Student: A methionine in one of the target's helices lies against several binder side chains at once. What are these two proteins?

Tutor: The target is an HTH cro/C1-type domain-containing protein from Chromatiaceae, and its partner is an 84-residue minibinder.

Student: Here is the target: MSIDLEAIAKAIEADAGEPTPGLRESLAEMAADERSRTHTPEQIALREARAVLGLSQPAFARLIDTPVGTVRDWEQGRFPPPGSALLVARIAREHPEVLRPFLAEGEIGGHS

And here is the starting binder: MRREPVARVGNQELYVKRDGDRTAVHVVERKPRIAYVEVIFVHLKTLKVRMELFIYSPEQVEEMLDLVESDSFEKVLEFLEENP

Modelled complex:
């Protein structure tokens, strides 16, 4: 995906109502040195699910009986999560009450 | 009611949201079954800039547009502060 840094700079300055000295240089430095972090639909779904439940990565890993390093790898995009993990993530977002009884076994804030 | 983009560049629409000195620009490119959103976070005083690419499913695109229209910008700005 290509982006037009001048268009971005102009939009920022128009919204601010004034010039922003140094903005174009900062945008150019970011674009030249930066590999964009990419967030896939699966990564977004997992992070949102964990956030809704209020769980750390280790606590979420215990909920789904999965090594914490594996959950970390999924959220970082190193490996795609399996459909079962994505189903749990969907349940967490749409019906968190279904999962909360399973959190009470030593996890933070869970209620059964 | 959806916000209008502040600019159009080819197949891309730009949306801008500012809270004080912090600004996010969303560069949205829609395809039939997916959308690419590049989000550029800028702090107008420090000139700290971050850029992140989000690949949205159709369902997720609708959620993103609703957040932009609902002024739930605080969550975006919290992300910028947590990942300096």
């Amino acid at each position: 995906m290509s982006i037009d840094l001048e268009a971005i700079a102009k939009a920022i300055e128009a919204d601010a109502g004034e010039p922003t000295p140094g903005l174009r240089e900062s945008l150019a430095e970011m674009a030249a040195d930066e590999r964009s972090r990419t967030h896939t639909p699966e990564q977004i779904a997992l992070r949102e699910a964990r956030a809704v439940l209020g769980l750390s990565q280790p606590a979420f890993a215990r909920l789904i009986d999965t090594p914490v390093g594996t959950v970390r790898d999924w959220e970082q995009g190193r490996f795609p999560p399996p459909g079962s993990a994505l189903l749990v993530a969907r349940i967490a977002r749409e019906h968190p009450e279904v999962l909360r009884p399973f959190l009470a076994e030593g996890e933070i804030g869970g209620h059964s | 009611m959806r916000r209008e983009p502040v600019a159009r560049v080819g197949n891309q629409e730009l949306y801008v949201k500012r809270d004080g000195d912090r600004t996010a620009v969303h560069v949205v490119e829609r395809k039939p079954r997916i959308a690419y959103v590049e989000v550029i976070f800028v702090h107008l005083k420090t000139l700290k800039v971050r850029m992140e690419l989000f690949i949205y499913s159709p369902e997720q695109v609708e959620e993103m547009l609703d957040l932009v229209e609902s002024d739930s910008f605080e969550k975006v700005l919290e992300f910028l502060e947590e990942n300096p």

Tutor: That methionine is the target's Met30. Every structure and binding outcome we discuss is computed, with nothing measured. Mutations are always in the binder, and the residues they contact are the target's.

Student: Take Y36F, I40R and E59Q. Tyr36 touches Met1, Ile40 touches Ile8 and Met30, and Glu59 sits near the like-charged Glu94. Does this mutant attach better than the start?

Tutor: No, it is predicted to attach about as before. The pose shifts, Phe36 adds Ile44, Gln59 has no steady partner, and Arg40 trades Met30 for a salt bridge with Glu34. Gains and losses may cancel.

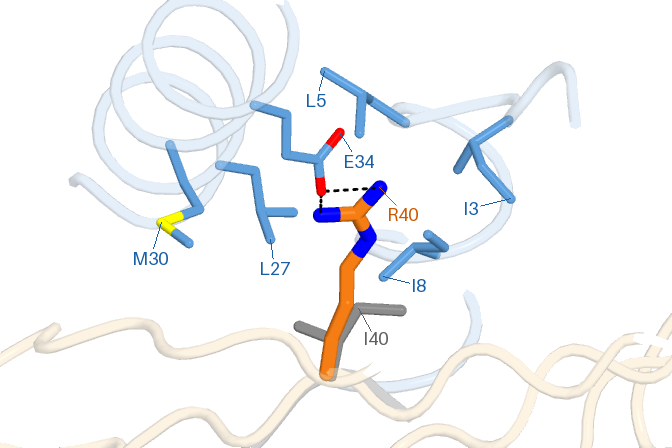
I40R near the target's Ile8, Met30 and Glu34, with the old binder laid onto the new pose; the old side chain is gray, the new orange and the target's residues blue. These views use one predicted model apiece and draw its polar contacts as dashes; the text follows the consensus of the predictions, so the two can differ.

Student: Val16, on the second strand, meets Ala11 and Asp15. How does V16I change affinity?

Tutor: It probably leaves it unchanged. The longer isoleucine also reaches Ile12, apparently for little gain.

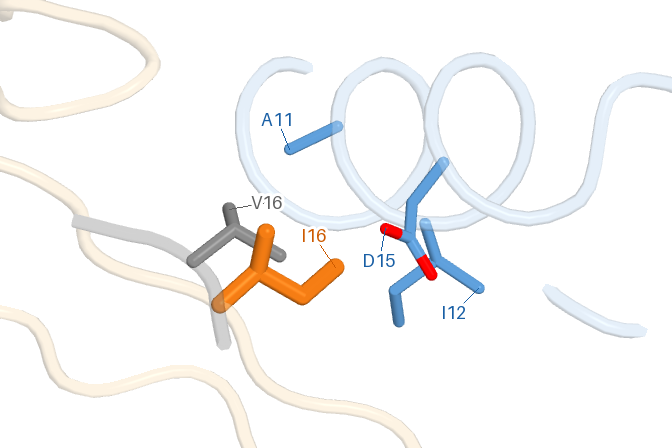
V16I beside the target's Ala11, Ile12 and Asp15.

Student: Glu38 touches Met1 and Ile3, Met51 touches Met30, and Phe79 has no steady partner. Which way do E38T, M51N and F79R push binding?

Tutor: Nowhere, by prediction. Thr38 keeps only Ile3, Asn51 adds a hydrogen bond to Ser36, and Arg79 pairs with Glu48. Hydrophobic contacts lost elsewhere may offset these polar gains.

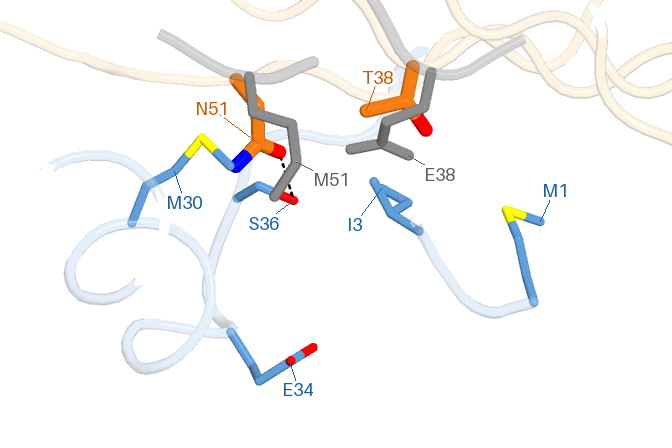
M51N and E38T near the target's Met1, Ile3, Met30 and Ser36.

Student: Consider V16I with L53Y and K75E. Leu53, on the fifth strand, touches Thr38 and makes backbone bonds with Arg37 and His39. Helical Lys75 has no steady contact. Does the binder attach better?

Tutor: Yes, it is predicted to, and this becomes the current lead. Tyr53 keeps those contacts and extends its ring to Met1, Ile16 adds Ile12, and Glu75 finds no partner. The ring may help, but the credit belongs to the combination.

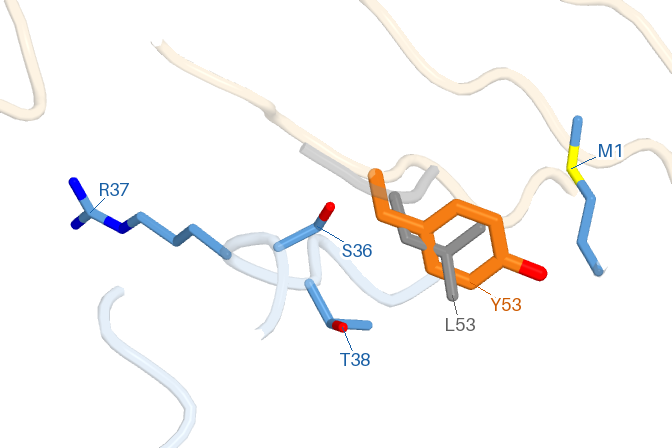
L53Y among the target's Met1, Ser36, Arg37 and Thr38.

Student: Leu14 meets Ala7 and Ile8; Glu38 meets Ile3 and Ser36; Met51 meets Met30, Ala31, Ser36 and Arg37. What do L14R, E38R and M51E do to affinity?

Tutor: Probably nothing, compared with the current lead. Arg14 keeps Ile8, Glu51 keeps Met30, and Arg38 approaches the like-charged Arg37. The pose shifts, and new contacts from the binder's Arg33 and Ile34 may compensate.

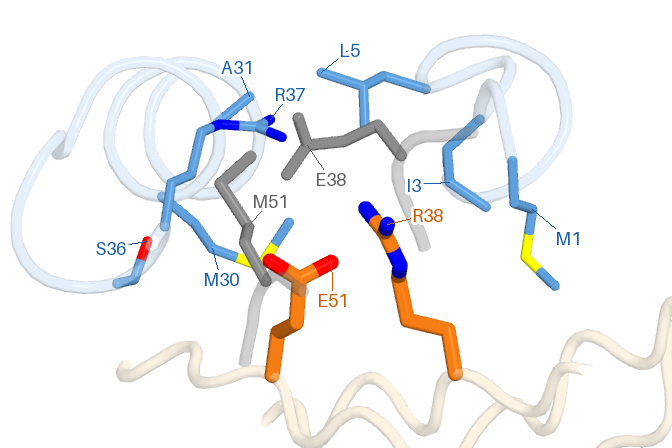
M51E and E38R near the target's Ile3, Met30 and Arg37.

Student: Val9 touches Asp4, Glu52 touches Arg37 and hydrogen-bonds to His39, and Phe79 now touches His39 too. Where do V9Y, E52L and F79E send binding?

Tutor: Sharply downward, in the prediction. Tyr9 moves to Ala7, Leu52 only grazes Gln76, and Glu79 has no steady partner. Losing the hold around His39 may matter, though no mutation is isolated.

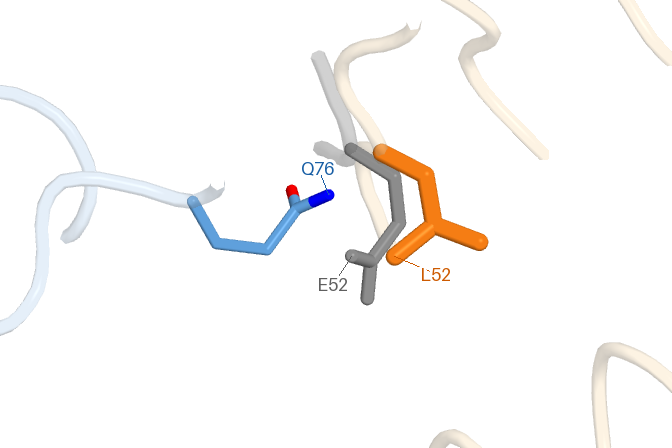
E52L near the target's Gln76, with the old binder laid onto the new pose.

Student: Glu38 still rests on Ile3 and hydrogen-bonds to Ser36. Does E38A alone improve attachment?

Tutor: No, the modelled attachment is about the same. Ala38 touches Met1 instead, and the binder's Met51 backbone takes up a bond to Ser36. The glutamate seems dispensable.

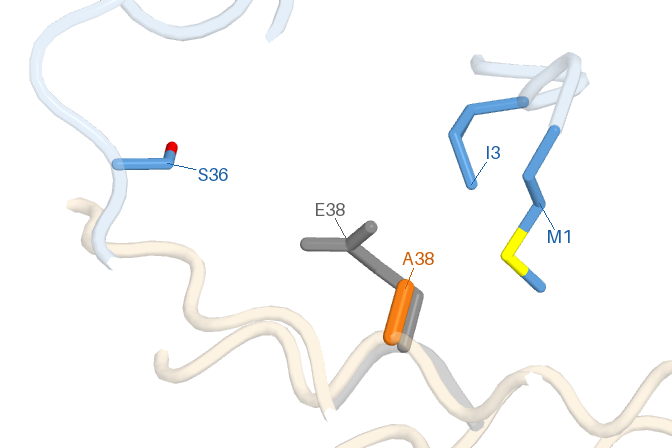
E38A with the target's Met1, Ile3 and Ser36.

Student: How does L14M affect affinity, given that Leu14 lies against Ala7 and Ile8?

Tutor: It likely stays the same. Methionine, similarly greasy, covers the same residues.

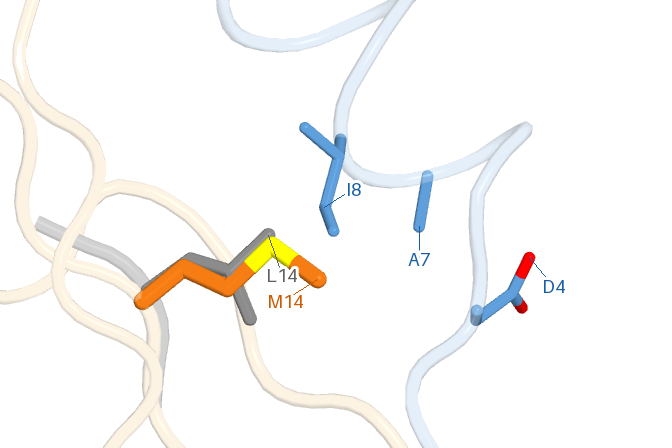
L14M beside the target's Asp4, Ala7 and Ile8.

Student: Val25 meets Ile8 and Ile12. Tyr53 and Ile55 pair through their backbones with the target's Arg37 to His39 stretch. Which way do V25I, Y53N and I55L move binding?

Tutor: Predicted binding goes down. Ile25 keeps its partners, but the pose shifts: Asn53 makes a backbone bond to Arg47, and Leu55 lies against Arg47 and Glu48. Losing the tyrosine ring could contribute, but the cause is unresolved.

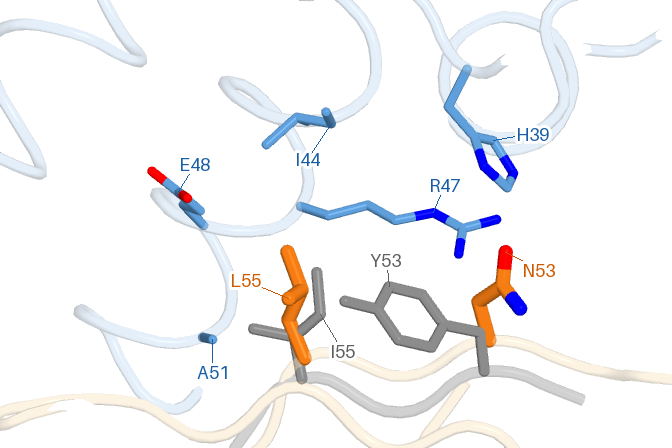
I55L and Y53N near the target's Arg47 and Glu48, with the old binder laid onto the new pose.

Student: Val42 touches Ile12 and Leu23; Val49 touches Ser26, Leu27 and Met30; Asn83 touches Arg37. Is attachment better after V42D, V49S and N83Q?

Tutor: No, it is expected to be weaker. Asp42 hardly reaches its neighbours, Ser49 keeps Met30 and hydrogen-bonds to Ser26, and Gln83 loses contact. A carboxylate facing a hydrophobic patch is a plausible cost, since it must give up water there.

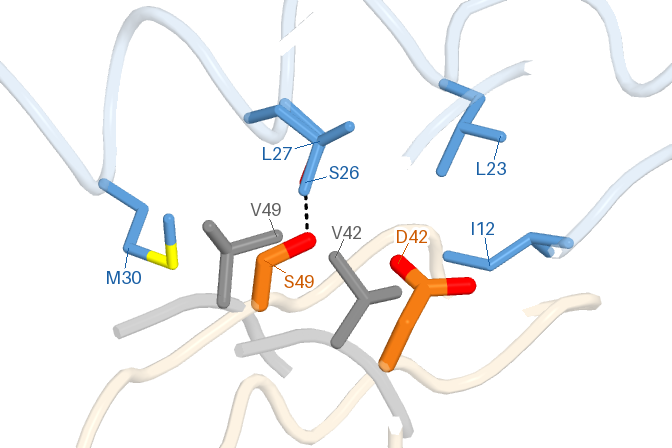
V49S and V42D facing the target's Ile12, Leu23, Ser26 and Met30.

Student: Val6 skims Ala11, Val27 meets Met1 and Ile8, and Tyr36 meets Met1. How do V6I, V27E and Y36F change affinity?

Tutor: They probably lower it greatly. Ile6 settles on Ala11 and Phe36 keeps Met1, but Glu27 makes only glancing contacts in a shifted pose. Y36F was tolerated in another combination, so I suspect the charge beside Ile8.

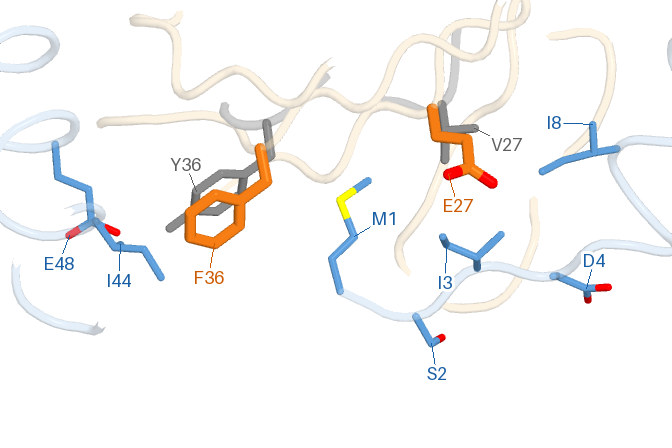
V27E and Y36F near the target's Met1 and Ile8, with the old binder laid onto the new pose.

Student: Tyr36 touches Met1; Phe54 touches His39 and Ile44; Ile55 touches Thr38, His39 and Pro41. In which direction do Y36M, F54D and I55R push binding?

Tutor: Far downward, as computed. Met36 keeps Met1, while Asp54 forms a salt bridge with Arg50 and Arg55 with Glu48. The shift also brings the binder's own Arg50 near the target's Arg72 and Arg78. The new bridges apparently cannot repay that repulsion and the lost hydrophobic packing.

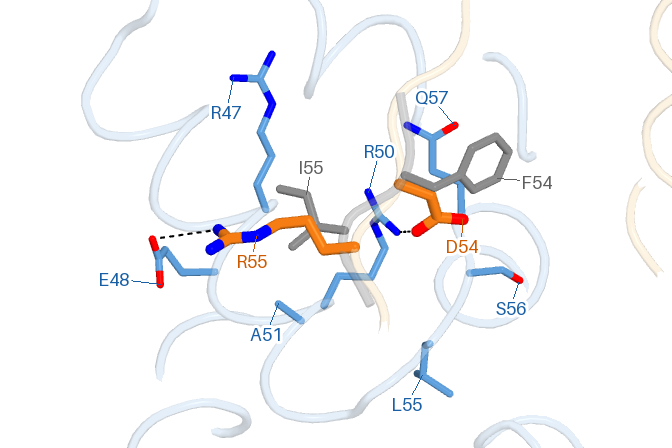
I55R and F54D near the target's Glu48, Arg50 and Ala51, with the old binder laid onto the new pose.

Student: Val49 sits against Ser26, Leu27 and Met30. Does V49A make the binder attach better?

Tutor: Yes, the prediction improves, making this the current lead. Ala49 touches only Met30, and the pose shifts. The binder's Arg33 bonds to the backbone of Arg93, its Ile34 meets Glu48 and Ala51, and its Tyr53 and Ile55 now face Arg47. A smaller nonpolar side chain may let the sheet settle better, though similar shifts occur in mutants that gain nothing.

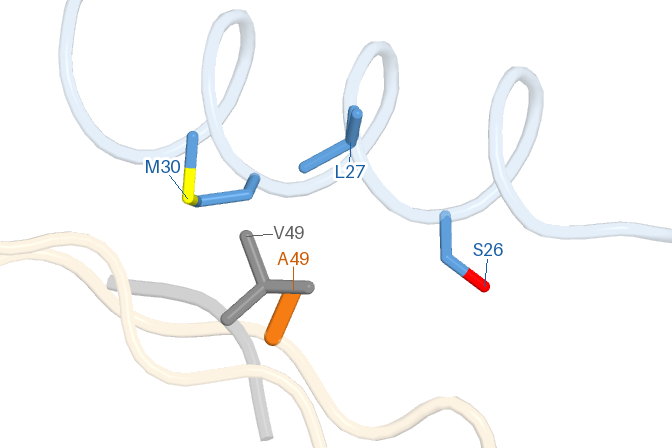
V49A beside the target's Ser26, Leu27 and Met30.

Student: Arg33 has that bond to Arg93, Glu38 touches Met1, and Pro84 touches Gln57 and makes a backbone bond to Arg50. What happens to affinity with R33Q, E38Y and P84Q?

Tutor: It probably falls. Tyr38 adds Ile3, but Gln84 loses Gln57, and Gln33 touches Val52 instead of bonding to Arg93. Perhaps glutamine is too short to stand in for arginine.

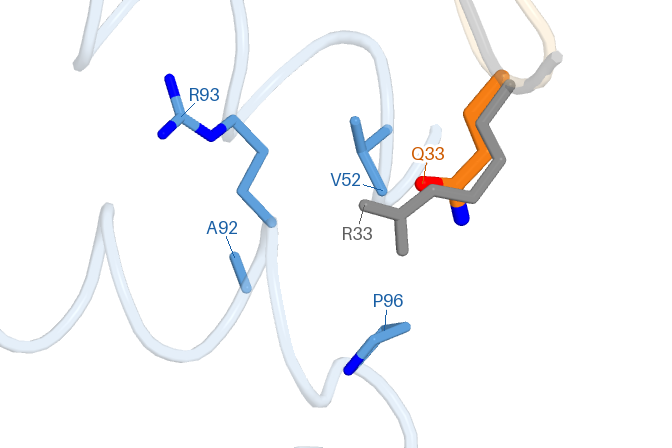
R33Q near the target's Val52 and Arg93.

Student: Arg33 bonds to Arg93, Ala35 has no steady partner, and Tyr53's backbone bonds to Arg47. Which way do R33D, A35V and Y53L push binding?

Tutor: Downward, the prediction says. Asp33 and Val35 have no steady contacts, Leu53 returns to Arg37 and His39, and the binder's Ile34 loses its patch. This again suggests that Arg33 helps, without isolating it.

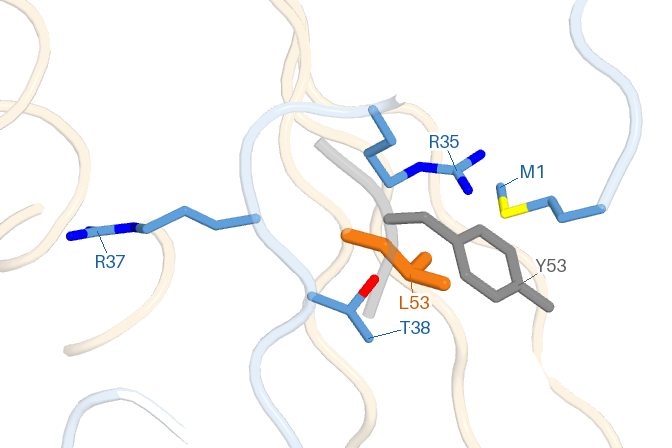
Y53L near the target's Arg35, Arg37 and Thr38, with the old binder laid onto the new pose.

Student: Glu69, in the binder's first helix, has no steady contact. Does E69D improve attachment?

Tutor: No, predicted attachment is about as before. Asp69 keeps the charge and is also clear of the target.

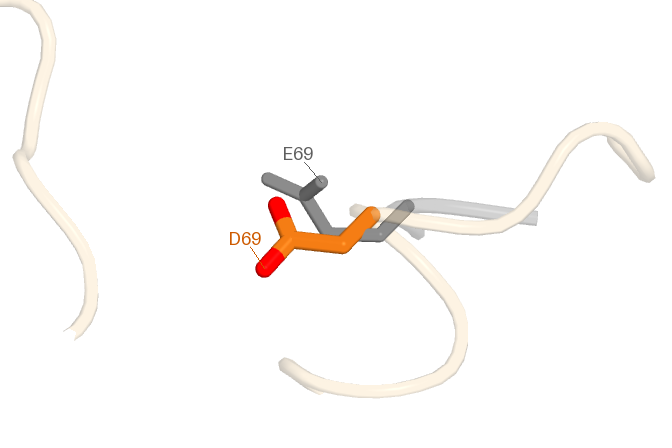
E69D, with no target residue close enough to be drawn.

Student: Which design is best overall, and what does this target want?

Tutor: The current lead, with V16I, V49A, L53Y and K75E, is predicted to bind far better than the start: MRREPVARVGNQELYIKRDGDRTAVHVVERKPRIAYVEVIFVHLKTLKARMEYFIYSPEQVEEMLDLVESDSFEEVLEFLEENP

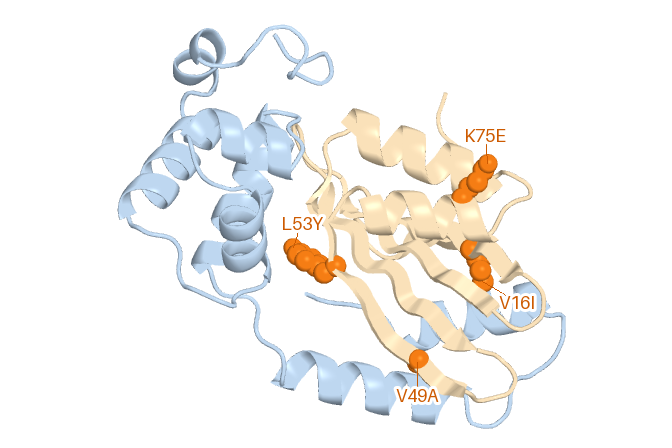
The whole final complex, with the target pale blue, the binder pale orange and side chains that differ from the start as orange spheres.

Tutor: The predictions favor a largely hydrophobic sheet against the target's Ile8, Ile12, Leu23 and Met30, carried by binder positions 14, 16, 25, 27, 40, 42 and 51, with a small alanine at 49. At the sheet's edge, the binder's Arg18 pairs with the target's Asp15. Around the target's Arg47, Glu48 and Arg93, the favored design presents Arg33, Ile34, Tyr36, Tyr53 and Ile55.

Binder positions 14, 38, 40 and 51 tolerate some substitution, even by charged residues. The predictions argue against acids at 27 or 42, charges at 54 and 55, and replacing Arg33 or Tyr53, although those warnings all come from combined mutations.